# Shaping a nanobody interface against a DUF2185 protein

Target sequence: MMINNPNYLFPQAENTACYTSKHIIEDGKPILHVVHDEDGEWQFMGDQECDVEDARIVTMGQIVQLDPSVNGLYEMPSGIGAFRESVGGEWKPYKLQ

Starting nanobody sequence: QVQLQESGGGLVQAGGSLRLSCAASERSSRTIAVGWFRQAPGREREFLAQIRYVTDSTYYAESVKDRTTISRDNAKNTVYLEMNNLNADDTGIYFCAAKRLRPRGSGGRSSYWGQGTQVTVSS

A model of the two together, with the target as the first chain:
């Protein structure tokens, strides 16, 4: 349990690298789709089409600072993704194939 | 559909080197990383190396970092794995896998795997 930063609930260190897109960190679009992949890496995306040139690598701490509501996924195991209709909406999990 | 094909395996003498290729059937705008893995009989797959396309950086498993190089040729849609100073513990099936962006809530696979290429190290 992380108690040094009460606003960060993930078991990964805050400086853990993760993927996002320019739409999230540059354009201010909401995070609506989260993946914890089979390798243990995380992706935090919106609902936009996204190519590799749109992708960004940031830290998980930066993502949580941007949108603390992703903390709700702190127990989501690898191999699972989740999506929601809006910020503050219910996360709907699914198994990655 | 992107398909991956490994090549360059076969029989290698201990102390020798290997150079494997992972060819993609076409350029994929959603591939963000390619990694190499191996699997010995009766064991789980073991990560070896990854090249991250977003930052053009490389990452290696500690156990092999001193003798392993991953690289890519964008014009050929190919990623290479070189490994030197081989020993019997390096015997196994070597796989490449492409990690994909997953925009929006659509399903699909987070990774695509090649069929694998056998590497056998003999003394």
């Amino acid at each position: 349990m992380m108690i040094n930063n009460p606003n960060y609930l993930f078991p990964q260190a805050e400086n853990t690298a993760c993927y996002t897109s320019k739409h999230i960190i540059e354009d201010g679009k909401p995070i609506l789709h989260v993946v914890h992949d089979e390798d243990g890496e995380w992706q935090f995306m919106g609902d936009q089409e996204c190519d590799v040139e749109d992708a960004r690598i940031v830290t998980m701490g930066q993502i949580v600072q941007l949108d603390p509501s992703v903390n709700g996924l702190y127990e989501m195991p690898s191999g699972i993704g989740a999506f929601r209709e809006s910020v503050g909406g219910e996360w709907k999990p699914y198994k990655l194939q | 559909q992107v398909q991956l094909q490994e090549s360059g395996g076969g029989l290698v003498q201990a102390g020798g080197s290997l150079r494997l290729s992972c060819a993609a059937s076409e350029r994929s705008s959603r591939t963000i990383a390619v990694g190499w893995f191996r699997q010995a009989p009766g064991r789980e797959r073991e990560f070896l190396a990854q090249i991250r396309y977003v930052t053009d950086s490389t990452y290696y498993a500690e156990s092999v970092k001193d003798r392993t190089t991953i690289s890519r040729d964008n014009a050929k849609n190919t990623v290479y794995l070189e490994m030197n100073n081989l020993n019997a513990d390096d015997t196994g099936i070597y796989f490449c896998a492409a990690k994909r962006l997953r925009p929006r809530g659509s399903g699909g696979r987070s990774s695509y795997w090649g069929q694998g290429t056998q590497v056998t190290v003999s003394s």

The target was a DUF2185 domain-containing protein from Persicirhabdus sediminis, possibly a single domain of it. Its binding site combined an acidic stretch (D37, E38, D39 and E41) with more hydrophobic surface around Y19, V35, C50, V52 and I57. In the starting design, the nanobody's CDR1 loop lay by target V52, CDR2 reached E41 and I57, and CDR3 met the acidic stretch, Q43 and H33. Residues are numbered sequentially along each chain, not by an antibody scheme.

All structures and binding outcomes here were computed, and none was measured. Each step applied one or more swaps to the current lead, the best design up to that point.

## The central stretch of CDR3

The first step, R104L, left predicted binding about the same, and the starting design remained the lead. Binder R104 had hydrogen-bonded to target H33 through its backbone, and leucine kept that bond. A main-chain contact can survive a change of side chain, which probably explains the tolerance.

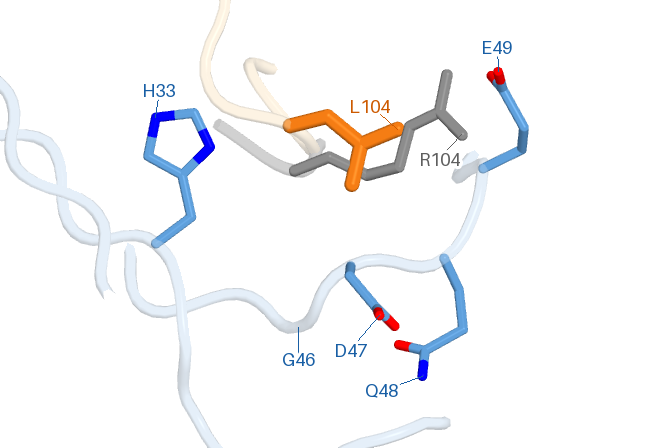
The R104L swap near target H33, D47 and Q48, with the old side chain in gray, the new one in orange and target residues in blue. Throughout, dashed lines are the polar contacts of just the one model drawn; the description keeps to bonds found in a majority of the models.

L101K was predicted to destabilize the complex severely and was discarded. The binder's leucine had rested against target C50 and D51, whereas the lysine variant could not be placed reliably on the target. Although the target was acidic, this spot may have been too enclosed for a charged group that prefers to remain in water.

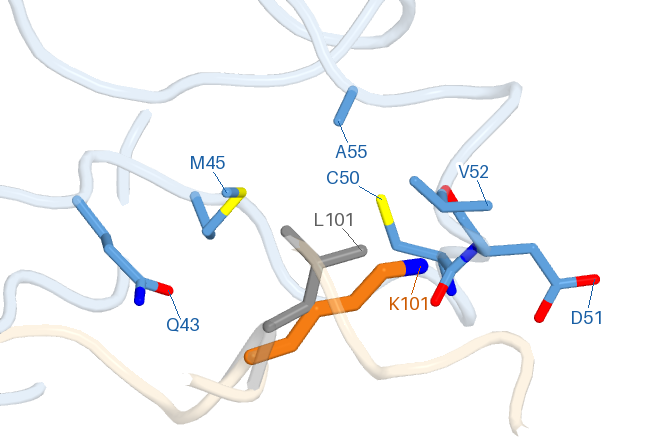
The L101K variant laid onto the earlier design's pose, with target M45, C50, D51 and V52.

The combination of I32V, R102L and G107T came out ahead in the prediction and became the current lead. Binder V32 touched target Y19 and V52, as isoleucine had. L102 retained the packing against target V35 and the backbone bond to Q43, though not the contact with L96. T107 formed a main-chain hydrogen bond with target Q97, where glycine had had no stable partner.

Elsewhere, binder R104 gained a bond to the backbone of target R84, binder R109 and S110 engaged target E38 and D37 respectively, and binder L101 left target D51. A better-seated CDR3 may have produced the gain, but no single swap could be credited.

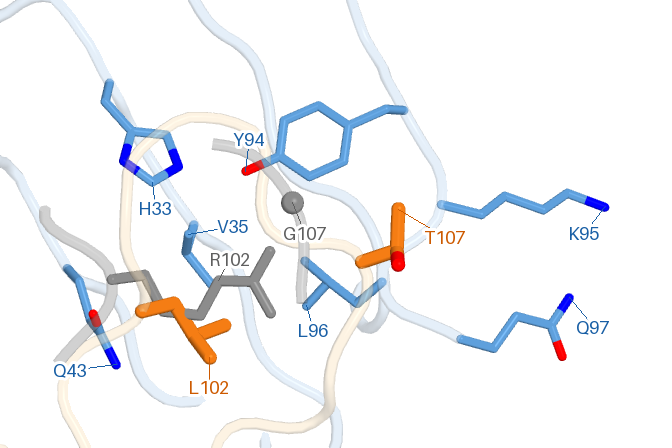
R102L and G107T with target V35, Q43, L96 and Q97.

With K99T and R104I together, the nanobody was far less likely to bind, by the model, and neither swap was kept. In the lead, binder K99 touched target Y19 and formed salt bridges with D37, D39 and E41. Binder R104 by now lay against target H33 and F83, bonded to R84 and paired with E85. The variant had no dependable modelled position. Removing positive charges that faced acidic residues was a plausible cause, though the share of each swap was unresolved.

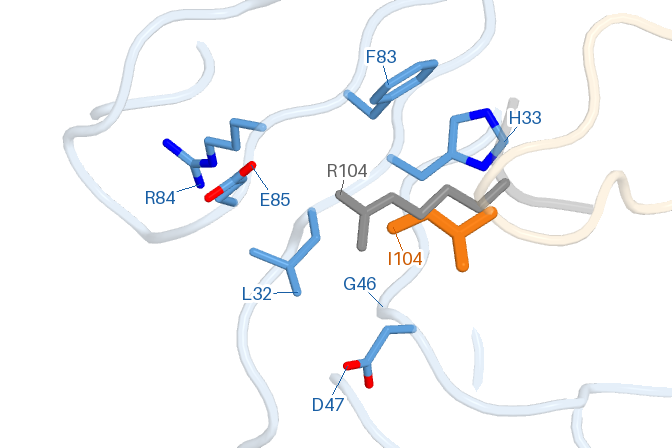
R104I beside target H33, F83, R84 and E85.

## The rim near target V52 and L96

T31V with G108E was predicted to bind better, and both swaps were carried forward. Before and after, binder position 31 only grazed target V52, and position 108 only grazed target L96. Neighbouring binder R109 gained a hydrogen bond to the backbone of target Q97. The benefit may therefore have been indirect, since the swapped residues' own contacts did not explain it.

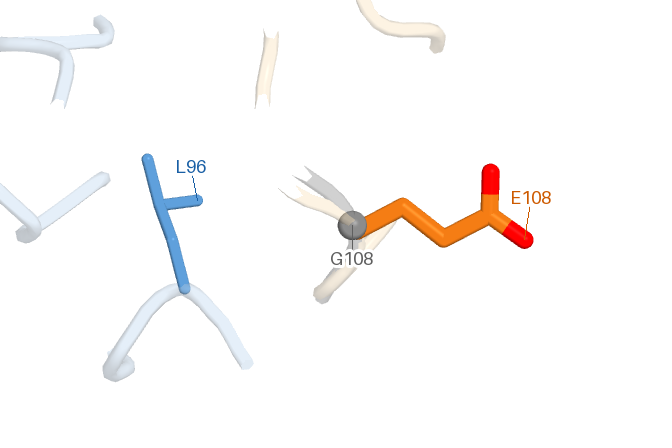
G108E next to target L96.

Y53F made no appreciable difference to the prediction, so the lead stood. Either aromatic ring on the binder made only glancing contact with target V52, suggesting that the tyrosine hydroxyl contributed little.

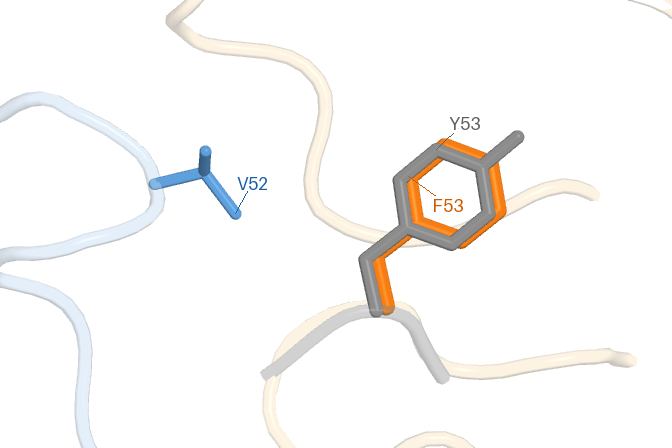
Y53F next to target V52.

## The surface around target Y19 and I57

L101A fell far behind in the prediction and was set aside. The binder's leucine had spanned target Y19 and C50, but alanine reached only C50. Binder V54 also lost its hold on target R56 and I57. New contacts from binder V32, Q50 and Y53, to target A55, Y19 and V52 respectively, did not compensate. Taken with the lysine result, this suggested that position 101 needed both bulk and a nonpolar character.

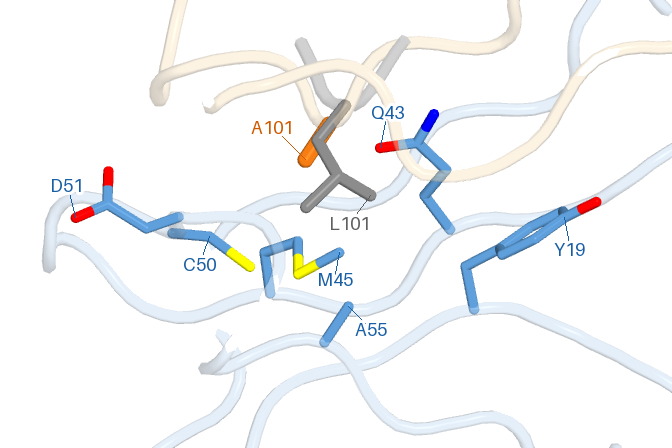
L101A among target Y19, M45, C50 and D51.

Pairing V54L with R109H was predicted to destabilize the complex markedly, leaving the lead unchanged. Binder L54 still met target A55 and R56 but no longer I57. H109 exchanged arginine's contact with target E38 for one with L96 while remaining bonded to Q97, and binder S110 stopped packing against target D37. The longer leucine may have fitted poorly where valine had sat, but this step did not separate the two swaps.

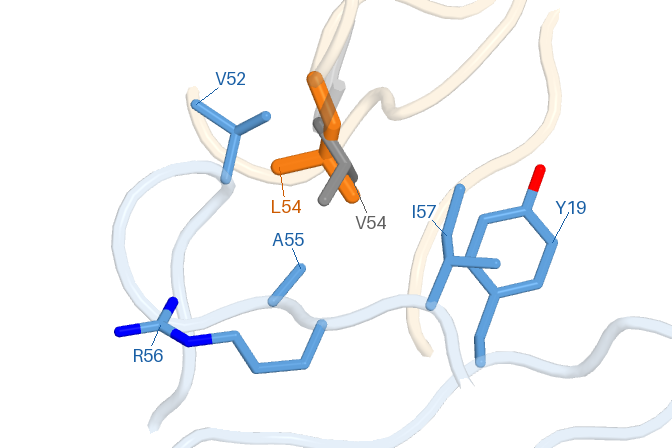
V54L with target Y19, A55, R56 and I57.

## The CDR1 periphery and the CDR3 backbone

S28D was predicted to stabilize the complex and entered the current lead. Neither serine nor aspartate held a lasting contact with the target, and binder R109 lost its bond to the backbone of target Q97. The contacts did not account for the improvement, although an effect on the shape of CDR1 was conceivable.

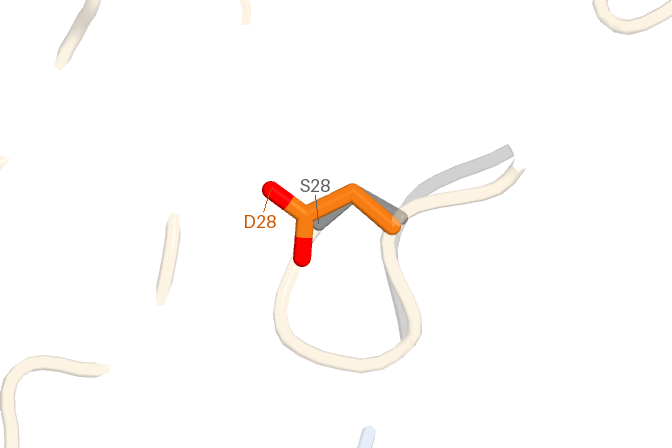
S28D, with no target residue close enough to be drawn.

R100Q came out about level with the lead in the prediction and was not adopted. Glutamine preserved the backbone hydrogen bond to target Q43, which apparently did not require arginine. Binder S29 lost its contacts with target D51, and binder R52 its salt bridge with target E41, without evident net cost.

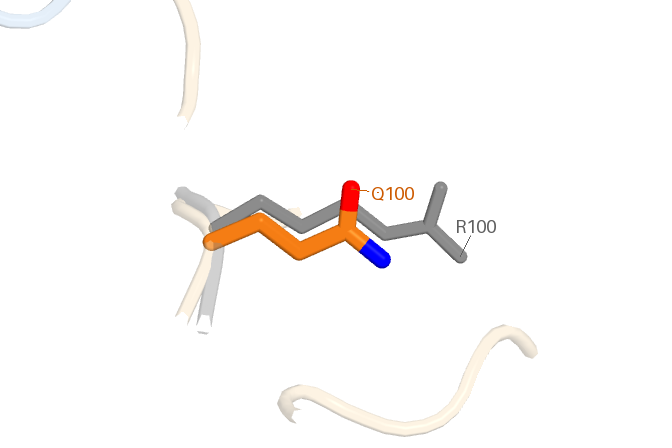
R100Q, with no target residue within drawing range.

After T107P, the nanobody was about as likely to bind as before, by the model, and threonine stayed. The main-chain bond with target Q97 persisted, while binder R104 lost its backbone bond to target H33. Proline has no amide hydrogen to donate, so position 107 presumably bonded through its carbonyl oxygen.

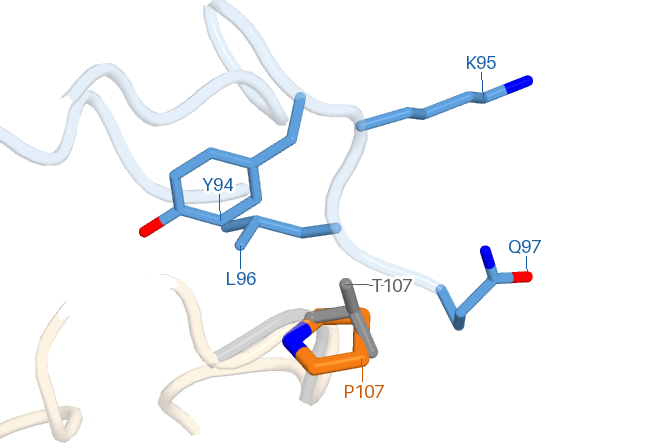
T107P alongside target Y94, K95, L96 and Q97.

R27E and S106G together had little effect on predicted binding and were not retained. Reversing the charge at binder position 27 removed a salt bridge with target E53, while position 106 continued merely to brush the target. Binder R104 gained contacts with target Q48 and E49, as did binder T107 with target F83. Meanwhile, binder L101 and L102 slipped away from target Y19 and L96 respectively, and R104 lost its backbone bond to target H33. These gains and losses may have cancelled.

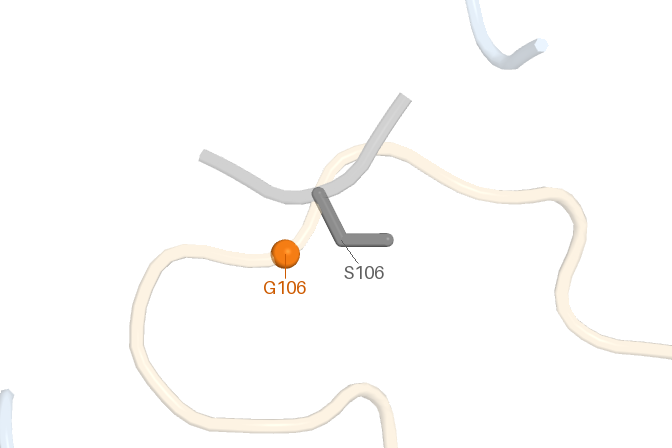
S106G, with no target residue near enough to appear.

## The acidic stretch and its neighbours

K99A was predicted to bind far worse, and the lead kept its lysine. That side chain had formed salt bridges with target D37, D39 and E41, whereas alanine found no consistent partner. Binder R52, R104 and S111 also lost polar contacts, and a new salt bridge from binder R109 to target E38 did not make up the deficit. This single swap pointed to the value of a positive charge within the carboxylate cluster, consistent with the earlier variant containing K99T.

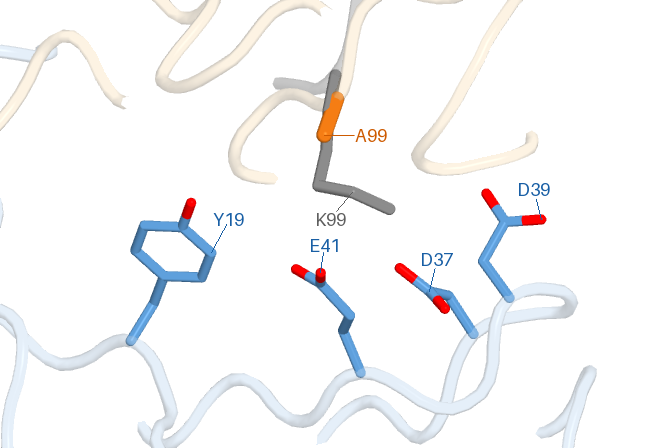
K99A facing target Y19, D37, D39 and E41.

The set of Y53I, G105N and R109N came out far behind in the prediction and was dropped. Binder I53 sat more closely against target V52, but N105 lost glycine's faint contacts with target H33 and Y94. N109 touched only target Q97, where arginine had also reached E38 and L96. In addition, binder V54 parted from target R56 and I57, and binder L102 from target L96. Loosened packing in both loops may have been responsible, though it could not be traced to one swap.

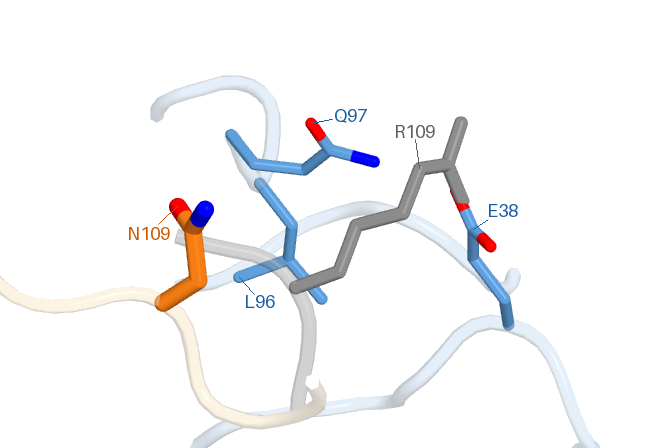
R109N with target E38, L96 and Q97.

R52Q made the nanobody more likely to bind, by the model, and this variant became the current lead. The binder gave up a salt bridge with target E41, while its new glutamine hydrogen-bonded to target Y19 and lay against I57. With binder K99 already paired to E41, a shorter, neutral side chain may have suited this partly hydrophobic surface better than another positive charge.

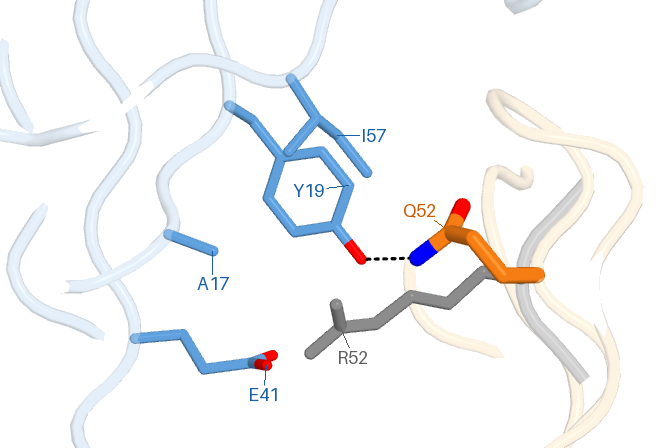
R52Q among target A17, Y19, E41 and I57.

R109G left the predicted stability of the complex essentially unchanged, and arginine was retained. Glycine only skimmed target E38 and Q97, giving up arginine's packing against both and its bond to the Q97 backbone. Those contacts thus seemed dispensable. The large losses in the variants containing R109H and R109N may have come from the accompanying swaps, although neither histidine nor asparagine was tested alone.

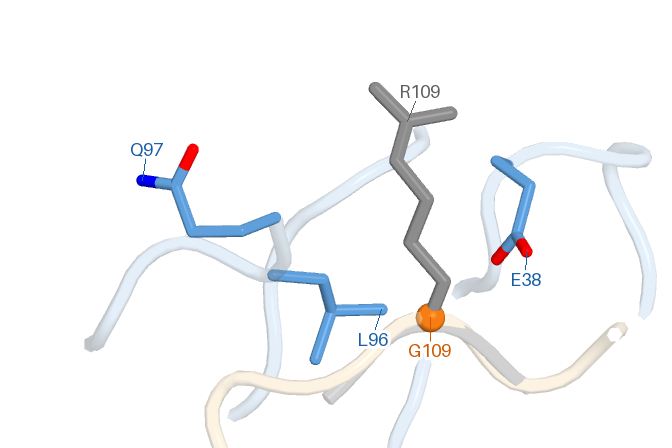
R109G near target E38, L96 and Q97.

## The interface as a whole

The best design overall was the lead established by R52Q. It carried S28D, T31V, I32V, R52Q, R102L, G107T and G108E, and was predicted to bind far better than the starting nanobody, with a confidently modelled interface.

Final nanobody sequence: QVQLQESGGGLVQAGGSLRLSCAASERDSRVVAVGWFRQAPGREREFLAQIQYVTDSTYYAESVKDRTTISRDNAKNTVYLEMNNLNADDTGIYFCAAKRLLPRGSTERSSYWGQGTQVTVSS

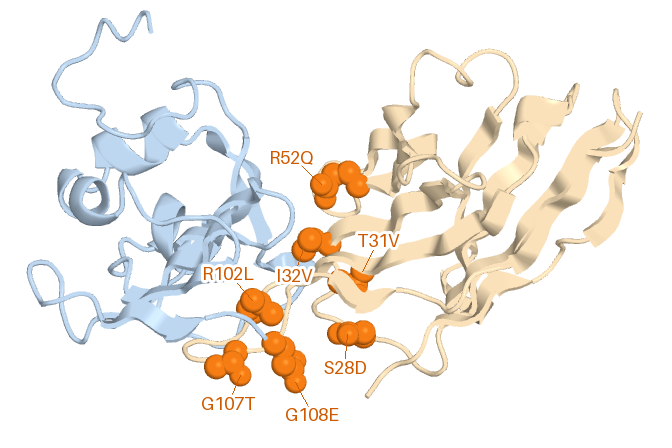
The final complex, with the target in pale blue, the binder in pale orange and side chains that differ from the start as orange spheres.

The predictions most clearly favored a lysine at binder position 99, facing target D37, D39 and E41, and a bulky nonpolar leucine at 101, against target Y19, M45 and C50. In CDR2 they preferred neutral, polar glutamine to arginine at 52. A compact valine also appeared suitable at 54, because its contact with target I57 disappeared in several of the poorest variants, although that position was never changed alone.

The rest of CDR3 supported this core through backbone bonds from binder positions 100 and 102 to target Q43 and from 107 to target Q97. Binder L102 covered the hydrophobic target residues V35 and L96, while binder S110 and S111 offered small polar groups to the acidic stretch. Binder R104 was replaceable at the start but later paired with target E85, so its early tolerance may not have lasted.

Overall, the predictions allowed latitude at binder positions 53, 100, 107 and 109, at least for the single swaps tried. They argued against removing the lysine at 99, shrinking or charging the leucine at 101, and disturbing the packing of CDR2 against target I57. Even on this acidic target, they favored positive charge only in the right places, with neutral side chains over the surface around target Y19.